Mutations in a nanobody against an Actinomadura STAS domain-containing protein

The target was a STAS domain-containing protein from Actinomadura, possibly a single domain of it: MTASPSALPLGPRLRVDMAAAGPWIVIELFGELDLATVPALMEQAETAIAMTGAPWLALDLSQVSFCDSSGLNAFIRLWKHLRKVRGELALLRPHRRVFNLLERTGLDGVMQICDTLPA

The starting nanobody, numbered sequentially like the target, was: QVQLQESGGGLVQAGGSLRLSCKASGITSSLNMLTWYRQAPGKERELVALIMPGDLTLTVDSVKGRFTISRDNVQNTVYLEMNNLKPEDTAVYYCNAFDAGLELSYWGQGTQVTVSS

Folding the sequences together gives this model.
């Protein structure tokens, strides 16, 4: 009988945690935003919107290492939904590379991007 | 090499309509995000509307309900339908294509829209 060392299972390429910061529901994102991982973000965010009705929702991007057009698509979908229900969306602490993507697509002129959550 | 050519601008009276077209050639990726910007005299260039792969769109509040972005993937053309035009819509309108995979942005030369009161 061979006892294999336990290989730690590779976690999903995106981990999604939820936290609160004052009036904000904060979705903490760890990893990569792409076609395969965006559904995990959308599930948590849409659940938060459905449960609260008009949330102040922040996506904490400080641990997001990669974001492509699927990630931008997700941000646009959430932005549109939150405006429809009179909630708020903030993009919190994107790294330079993610911020440059937002800037080059013009979304930095549309979406609230910040280092600290507004009161 | 991607090239963008806008057309359809012109002079129109307030309340009128125009349809802008932007024909793209040399598109090599389905990841292109296609955007209309405008720049009025003395103002910064601003986003007007965008369309993502898969046809998700965003339209800024100042033109919501009046402007509609769409595209025809067979003809590689993006459109901006502009209804109920106002003098403040007067600007040069630019088409932009952004390929997120290559991280490259491409611009058209622009087309003038003038809305008289």
């Amino acid at each position: 009988m061979t006892a294999s060392p336990s290989a730690l299972p590779l976690g999903p390429r995106l981990r999604v945690d939820m936290a609160a910061a004052g009036p904000w529901i904060v979705i903490e994102l760890f990893g990569e935003l792409d076609l395969a991982t965006v559904p995990a973000l959308m599930e948590q965010a849409e659940t938060a919107i459905a449960m609260t009705g008009a949330p102040w929702l922040a996506l904490d991007l400080s641990q997001v290492s990669f974001c492509d057009s699927s990630g931008l698509n997700a941000f646009i979908r959430l932005w549109k939904h939150l405006r429809k229900v009179r909630g708020e969306l903030a993009l919190l602490r994107p790294h330079r590379r993610v911020f440059n993507l937002l800037e080059r697509t013009g979304l930095d002129g549309v979406m609230q991007i910040c280092d600290t959550l507004p009161a | 090499q991607v090239q963008l050519q806008e057309s359809g601008g012109g002079l129109v009276q307030a309340g009128g309509s125009l349809r802008l077209s932007c024909k793209a050639s040399g598109i090599t990726s389905s990841l292109n995000m296609l955007t209309w910007y405008r720049q009025a005299p003395g103002k910064e260039r601003e986003l007007v509307a965008l369309i993502m792969p898969g046809d998700l769109t965003l339209t800024v509040d100042s033109v919501k309900g009046r402007f509609t972005i769409s595209r025809d993937n067979v003809q590689n053309t993006v459109y901006l339908e502009m209804n109920n035009l106002k003098p403040e819509d007067t600007a040069v309108y630019y088409c932009n294509a952004f390929d997120a995979g290559l991280e490259l942005s491409y611009w058209g030369q622009g087309t003038q829209v003038t809305v008289s009161s």

All structures and changes in binding were predicted, not measured.

The first mutant carried p.Leu56Trp and p.Thr57Tyr in CDR2. Leu56 had rested against target Asn73, Ile76 and Arg77, and Thr57 had a backbone hydrogen bond with target Lys80. With these mutations, predicted affinity fell sharply, and the starting design remained the template. The complex could not be modelled reliably; perhaps the adjacent rings crowded the target helix.

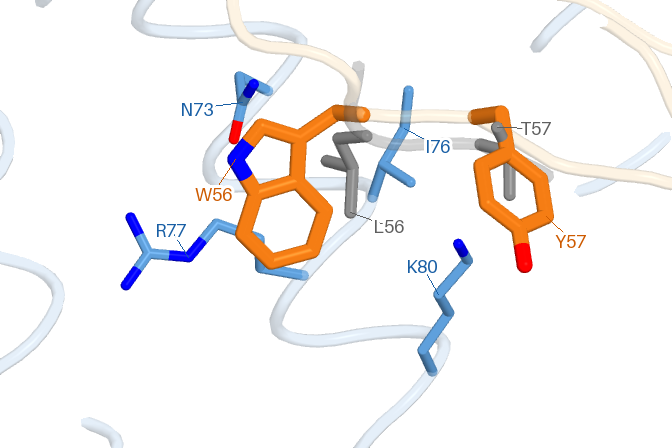
Mutations p.Leu56Trp and p.Thr57Tyr beside target Asn73, Ile76, Arg77 and Lys80, with old side chains gray, new ones orange and target residues blue. In every panel, a dashed line is a polar contact in that particular model; the text follows the consensus of the predictions, so the two can differ.

Next came p.Leu56Phe, p.Leu58Ile and p.Phe98Val. Besides Leu56, these replaced Leu58, which lay on target Ile76 and Trp79, and CDR3's Phe98, which met target Leu101, Arg104 and Thr105. The combination was predicted to weaken affinity greatly. No dependable placement emerged. All three remained hydrophobic, suggesting that shape mattered too.

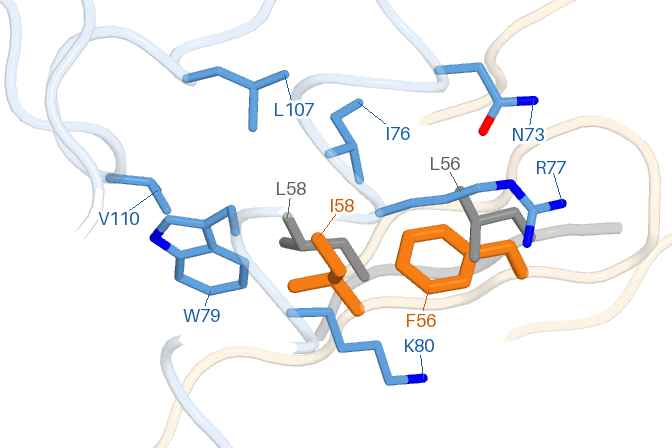
Mutations p.Leu56Phe and p.Leu58Ile near target Asn73, Ile76, Trp79 and Val110.

Another mutant combined p.Leu50Tyr, p.Leu56Tyr and p.Phe98Tyr, changing the same two contact residues at 56 and 98 along with Leu50, which touched target Leu107. The takeaway was that modelled binding deteriorated badly. The binding geometry was uncertain, but added bulk and hydroxyl groups may have suited these largely nonpolar contacts poorly.

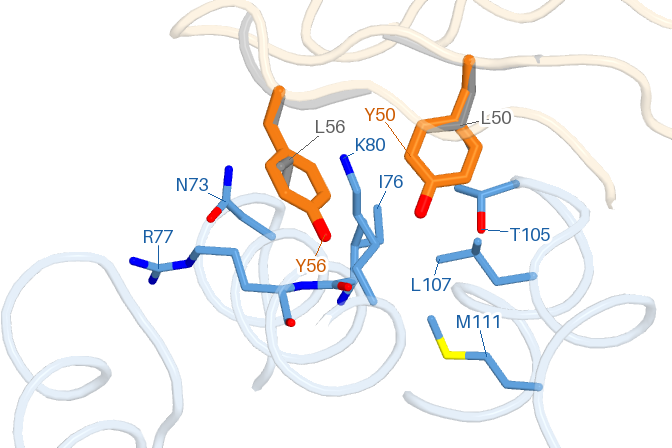
Mutations p.Leu56Tyr and p.Leu50Tyr, overlaid on the template's pose, near target Asn73, Ile76 and Leu107.

In CDR3, p.Ala100Glu accompanied p.Glu103Asp. Ala100 had only grazed target Ser69 and Leu101, while Glu103 had salt bridges to target Arg97 and Arg104 and a backbone hydrogen bond with the latter. Given this pair, predicted binding rose greatly, and the mutant became the template. Glu100 reached target Asp68 and Ser69, hydrogen bonding to the serine's side chain and backbone. The shorter Asp103 lost Arg97 but kept its bonds to Arg104, and framework Leu47 gained target Val110. The new hydrogen bonds plausibly helped, though neither mutation was tested alone.

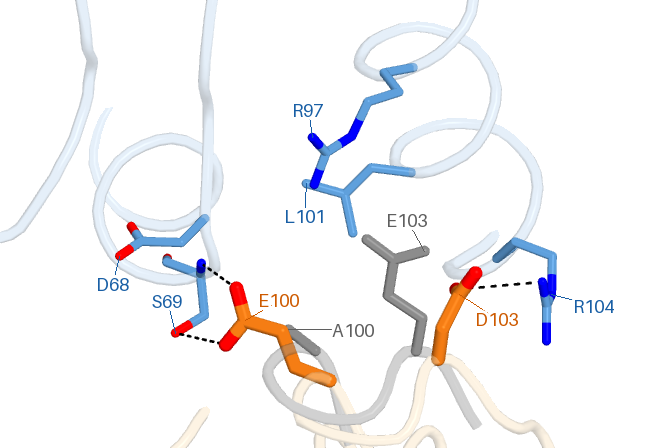
Mutations p.Ala100Glu and p.Glu103Asp with target Asp68, Ser69, Arg97 and Arg104.

Then came p.Met33Ile, p.Asp55Gly and p.Leu104Ala. CDR1's Met33 had contacted target Thr105 and Leu107, Asp55 had no lasting partner, and binder Leu104 brushed target Arg104. With these changes, expected affinity increased, and all three entered the template. Ile33 kept only Thr105, while Gly55 and Ala104 added nothing. Framework Tyr37 replaced Leu47 against target Gly106, and binder Lys64 approached the like-charged target Arg83. These contacts did not clearly explain the gain.

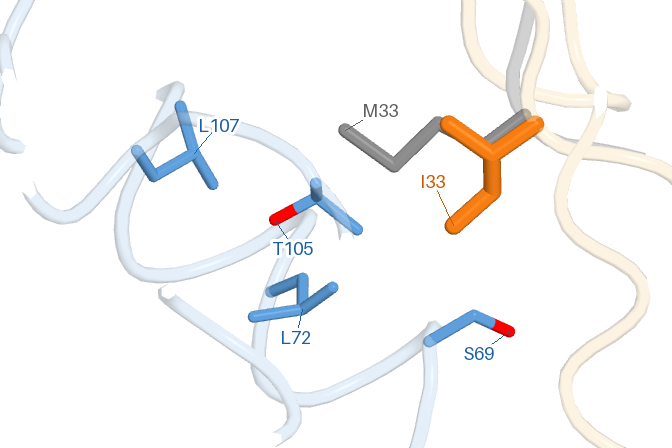
Mutation p.Met33Ile near target Thr105 and Leu107.

The next mutant paired p.Leu58Asp with p.Ala104Tyr. Leu58 now lay against target Ile76, Trp79 and Val110, whereas Ala104 scarcely reached target Arg104. The pair weakened predicted affinity severely and was dropped. No trustworthy complex resulted. A carboxylate in that hydrophobic patch would probably have shed water without finding a partner.

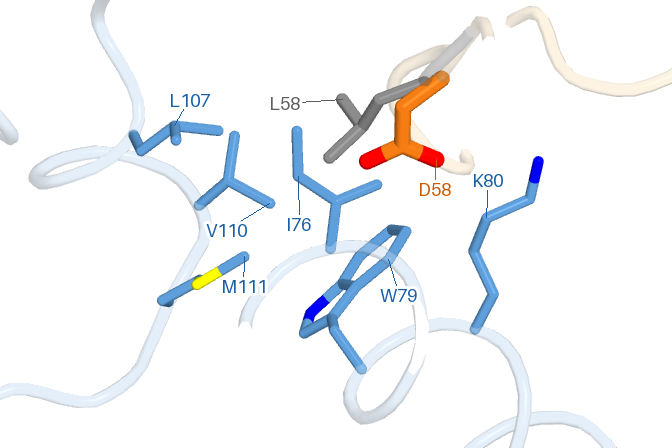
Mutation p.Leu58Asp, overlaid on the template's pose, near target Ile76, Trp79 and Val110.

Mutation p.Leu58Asp recurred with p.Asp103Trp, replacing the same leucine and the aspartate bonded to target Arg104. The upshot was a steep decline in computed binding. The nanobody's placement was unresolved, but tryptophan could not have supplied the salt bridge, possibly compounding the charge at 58.

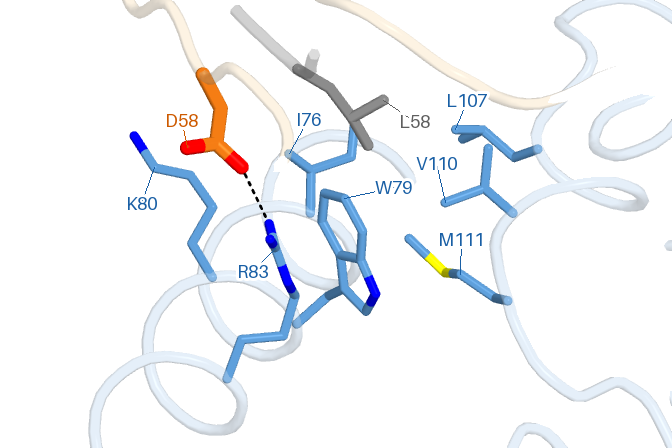
Mutation p.Leu58Asp among target Ile76, Trp79, Leu107 and Val110.

In CDR2, p.Leu50His joined p.Met52Thr. Leu50 had met target Leu107, and Met52 had stretched across target Ser69, Asn73 and Ile76. Predicted binding, given these mutations, dropped far below the template's. The model settled on no clear arrangement; the more polar replacements may have covered this surface poorly.

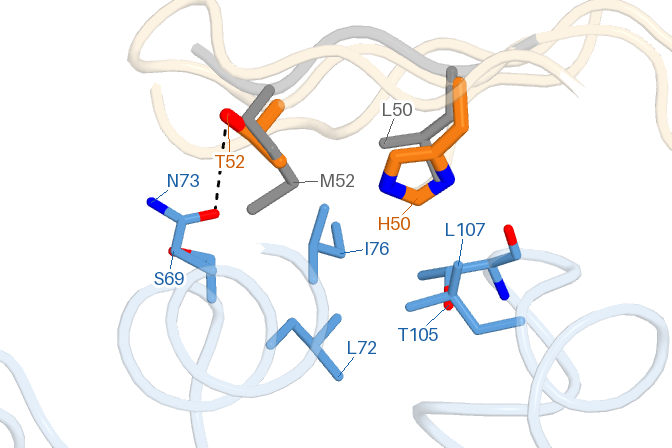
Mutations p.Leu50His and p.Met52Thr near target Ser69, Asn73, Ile76 and Leu107.

Next were p.Leu58Ala and p.Ser105Arg. Leu58 had occupied the target's Ile76, Trp79 and Val110 patch, and binder Ser105 had skimmed target Arg104. With both in place, affinity was expected to decrease greatly. Without a reliable complex the cause was unclear, although alanine could have left a cavity and arginine could have repelled Arg104.

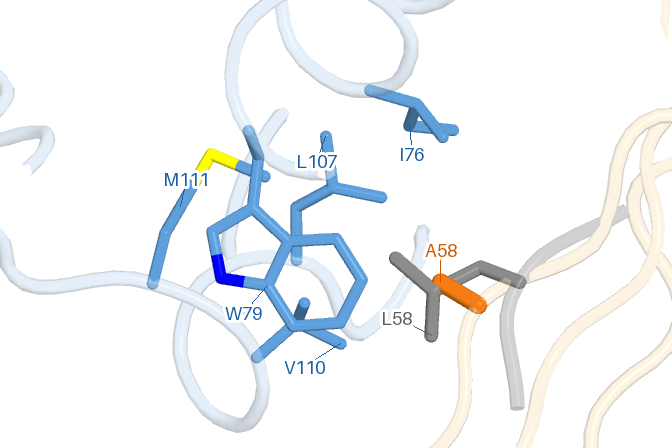
Mutation p.Leu58Ala near target Ile76, Trp79 and Val110.

Another mutant carried p.Thr35Val, p.Glu100Gly and p.Ser105Asp. Binder Thr35 and Ser105 had lightly touched target Thr105 and Arg104, respectively, while Glu100 contacted target Asp68, Ser69 and Leu101. This set weakened predicted affinity, and the template stood. Val35 stayed marginal and Asp105 gained a salt bridge to Arg104, but Gly100 kept only a backbone hydrogen bond with Ser69. Binder Tyr37 shifted from target Gly106 to the backbone of Arg104 and Thr105, and Leu47 lost target Val110. The losses apparently outweighed the new bonds.

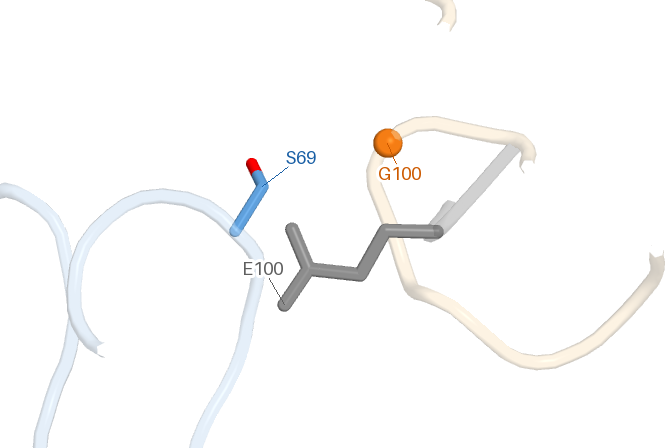
Mutation p.Glu100Gly beside target Ser69, with the template overlaid on the mutant's pose.

Then p.Leu58Ala returned with p.Phe98Asp and p.Asp103Phe. The old residues had engaged the target's Trp79 patch, its Leu101, Arg104 and Thr105 surface, and the charge of Arg104, respectively. The takeaway was much poorer modelled binding. No credible placement was found, plausibly because hydrophobic contacts and a salt bridge were removed together.

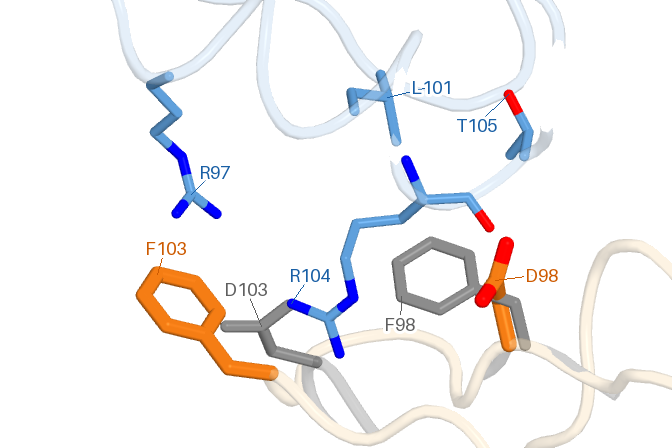
Mutations p.Phe98Asp and p.Asp103Phe, overlaid on the template's pose, near target Leu101, Arg104 and Thr105.

The following mutant combined p.Leu56Ala, p.Thr59Asp and p.Phe98Tyr. Leu56 had covered target Asn73, Ile76 and Arg77, Thr59 had grazed target Trp79, and Phe98 had met target Leu101, Arg104 and Thr105. Given these mutations, predicted binding fell steeply. Ala56 merely brushed Asn73, whereas Asp59 and Tyr98 kept their predecessors' contacts. Lost packing at 56 was the most visible explanation, though a cost from the other two could not be excluded.

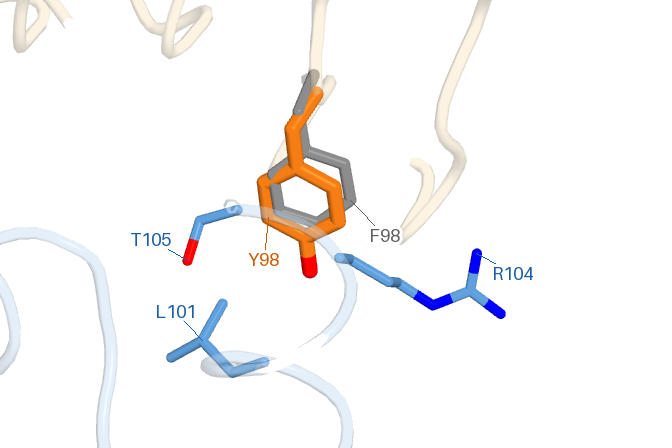
Mutation p.Phe98Tyr against target Leu101, Arg104 and Thr105.

Next came p.Met52Tyr, p.Thr57Asp and p.Glu100Phe. Met52 had spanned target Ser69, Asn73 and Ile76, Thr57 had its backbone bond with target Lys80, and Glu100 hydrogen bonded to Ser69. With this trio, expected affinity stayed about level, so the template was retained. Tyr52 kept the packing and added hydrogen bonds to the target backbone, and Asp57 added a salt bridge to Lys80. Phe100 lay against target Ser69 and Leu72 without the glutamate's hydrogen bonds. Gains and losses may have cancelled.

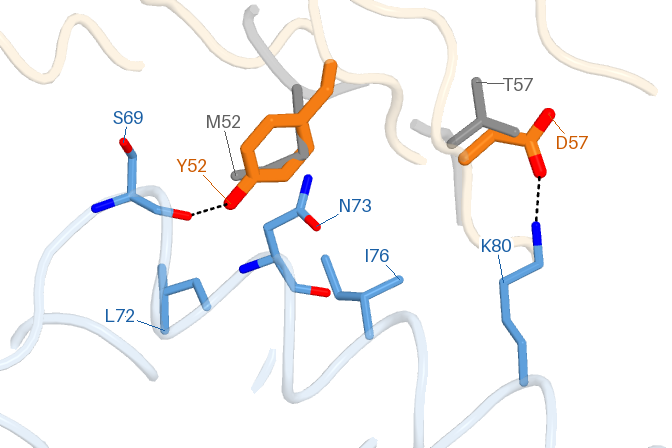
Mutations p.Met52Tyr and p.Thr57Asp with target Ser69, Asn73, Ile76 and Lys80.

Mutations p.Leu50Tyr and p.Leu56Lys replaced the leucines on target Leu107 and on target Asn73, Ile76 and Arg77. They were predicted to weaken affinity substantially. The complex was too uncertain to interpret, but lysine would have brought positive charge near Arg77, and tyrosine may have been too large at 50.

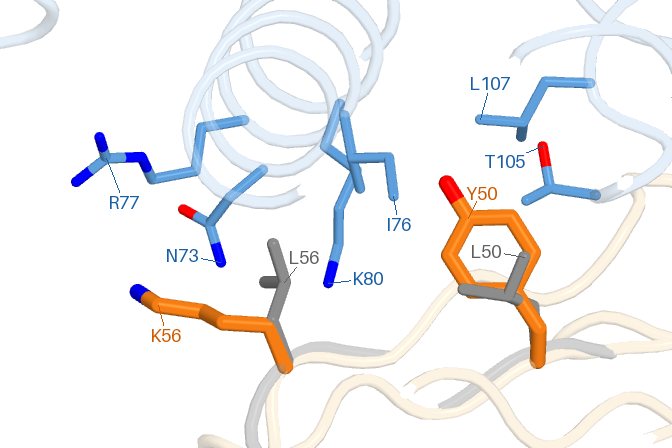
Mutations p.Leu56Lys and p.Leu50Tyr, overlaid on the template's pose, near target Arg77, Lys80 and Leu107.

Another mutant joined p.Leu56Tyr to p.Phe98Lys, altering the contacts with the target's Ile76 and Leu101 surfaces. The result was a large deterioration in computed binding, with no convincing arrangement. Tyrosine may have fitted poorly, and lysine would have exchanged an aromatic ring for a positive charge beside target Arg104.

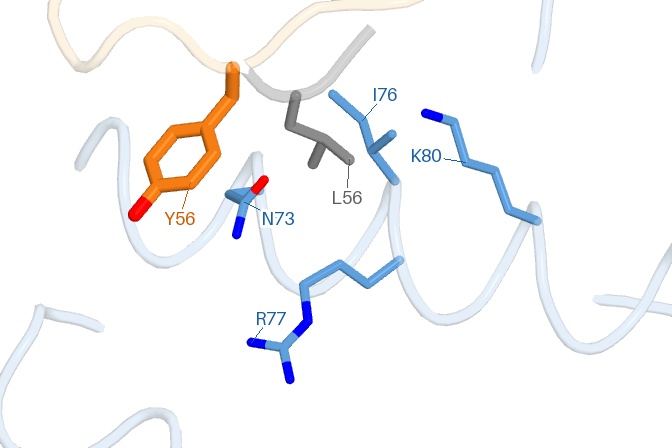
Mutation p.Leu56Tyr near target Asn73, Ile76, Arg77 and Lys80.

Mutations p.Asn32Ala in CDR1 and p.Gly54Asp in CDR2 changed residues with no persistent target contact. Given this pair, predicted binding rose markedly, and the mutant became the template. Ala32 still made no steady contact, but Asp54 hydrogen bonded to target Asn73. That bond, perhaps aided by the nearby positive charge of target Arg77, was a plausible cause, although an indirect effect of Ala32 remained possible.

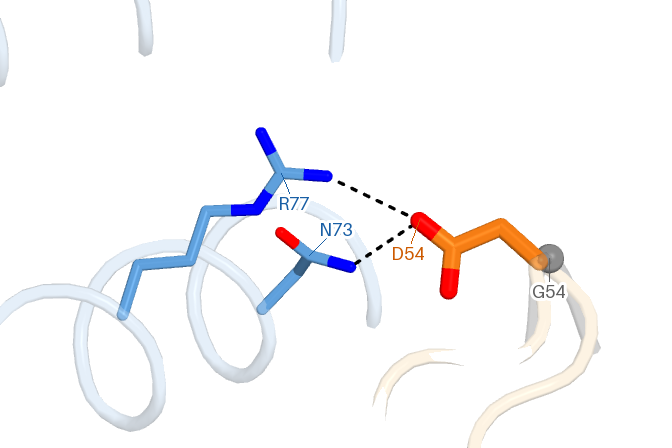
Mutation p.Gly54Asp beside target Asn73 and Arg77.

This mutant was the best overall, with a confidently modelled interface and far better predicted binding than the start. It carried p.Asn32Ala, p.Met33Ile, p.Gly54Asp, p.Asp55Gly, p.Ala100Glu, p.Glu103Asp and p.Leu104Ala.

Its sequence was: QVQLQESGGGLVQAGGSLRLSCKASGITSSLAILTWYRQAPGKERELVALIMPDGLTLTVDSVKGRFTISRDNVQNTVYLEMNNLKPEDTAVYYCNAFDEGLDASYWGQGTQVTVSS

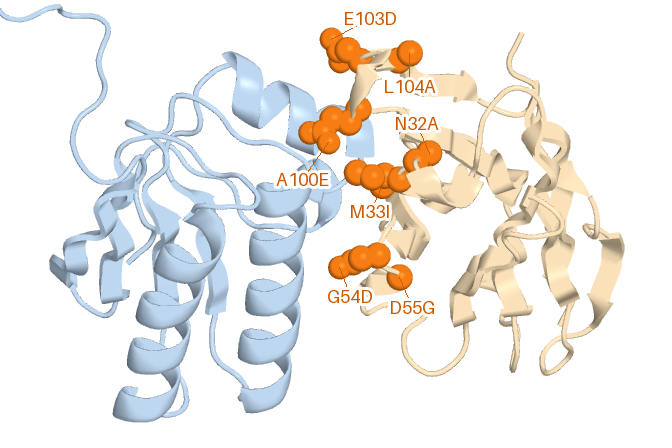
The final complex, with the target pale blue, the binder pale orange and side chains differing from the start shown as orange spheres.

The predictions favored keeping the binder's hydrophobic center: Leu50 on target Leu107, Leu56 on target Asn73, Ile76 and Arg77, Leu58 on target Ile76, Trp79 and Val110, and Phe98 on target Leu101 and Arg104. Every mutant altering one of these fared far worse, although none altered it alone. Position 52 appeared to accept a long or aromatic side chain, and framework Tyr37 and Leu47 covered target Gly106.

Around that center, the predictions favored acidic partners for polar target residues: Asp54 for Asn73, Asp61 for Arg83, Asp103 for Arg104, and Glu100 for Ser69, despite the neighboring target Asp68. They argued against enlarging, shrinking or charging the central leucines, replacing Phe98, removing the acid at 103, and probably adding positive charge near the target's arginines.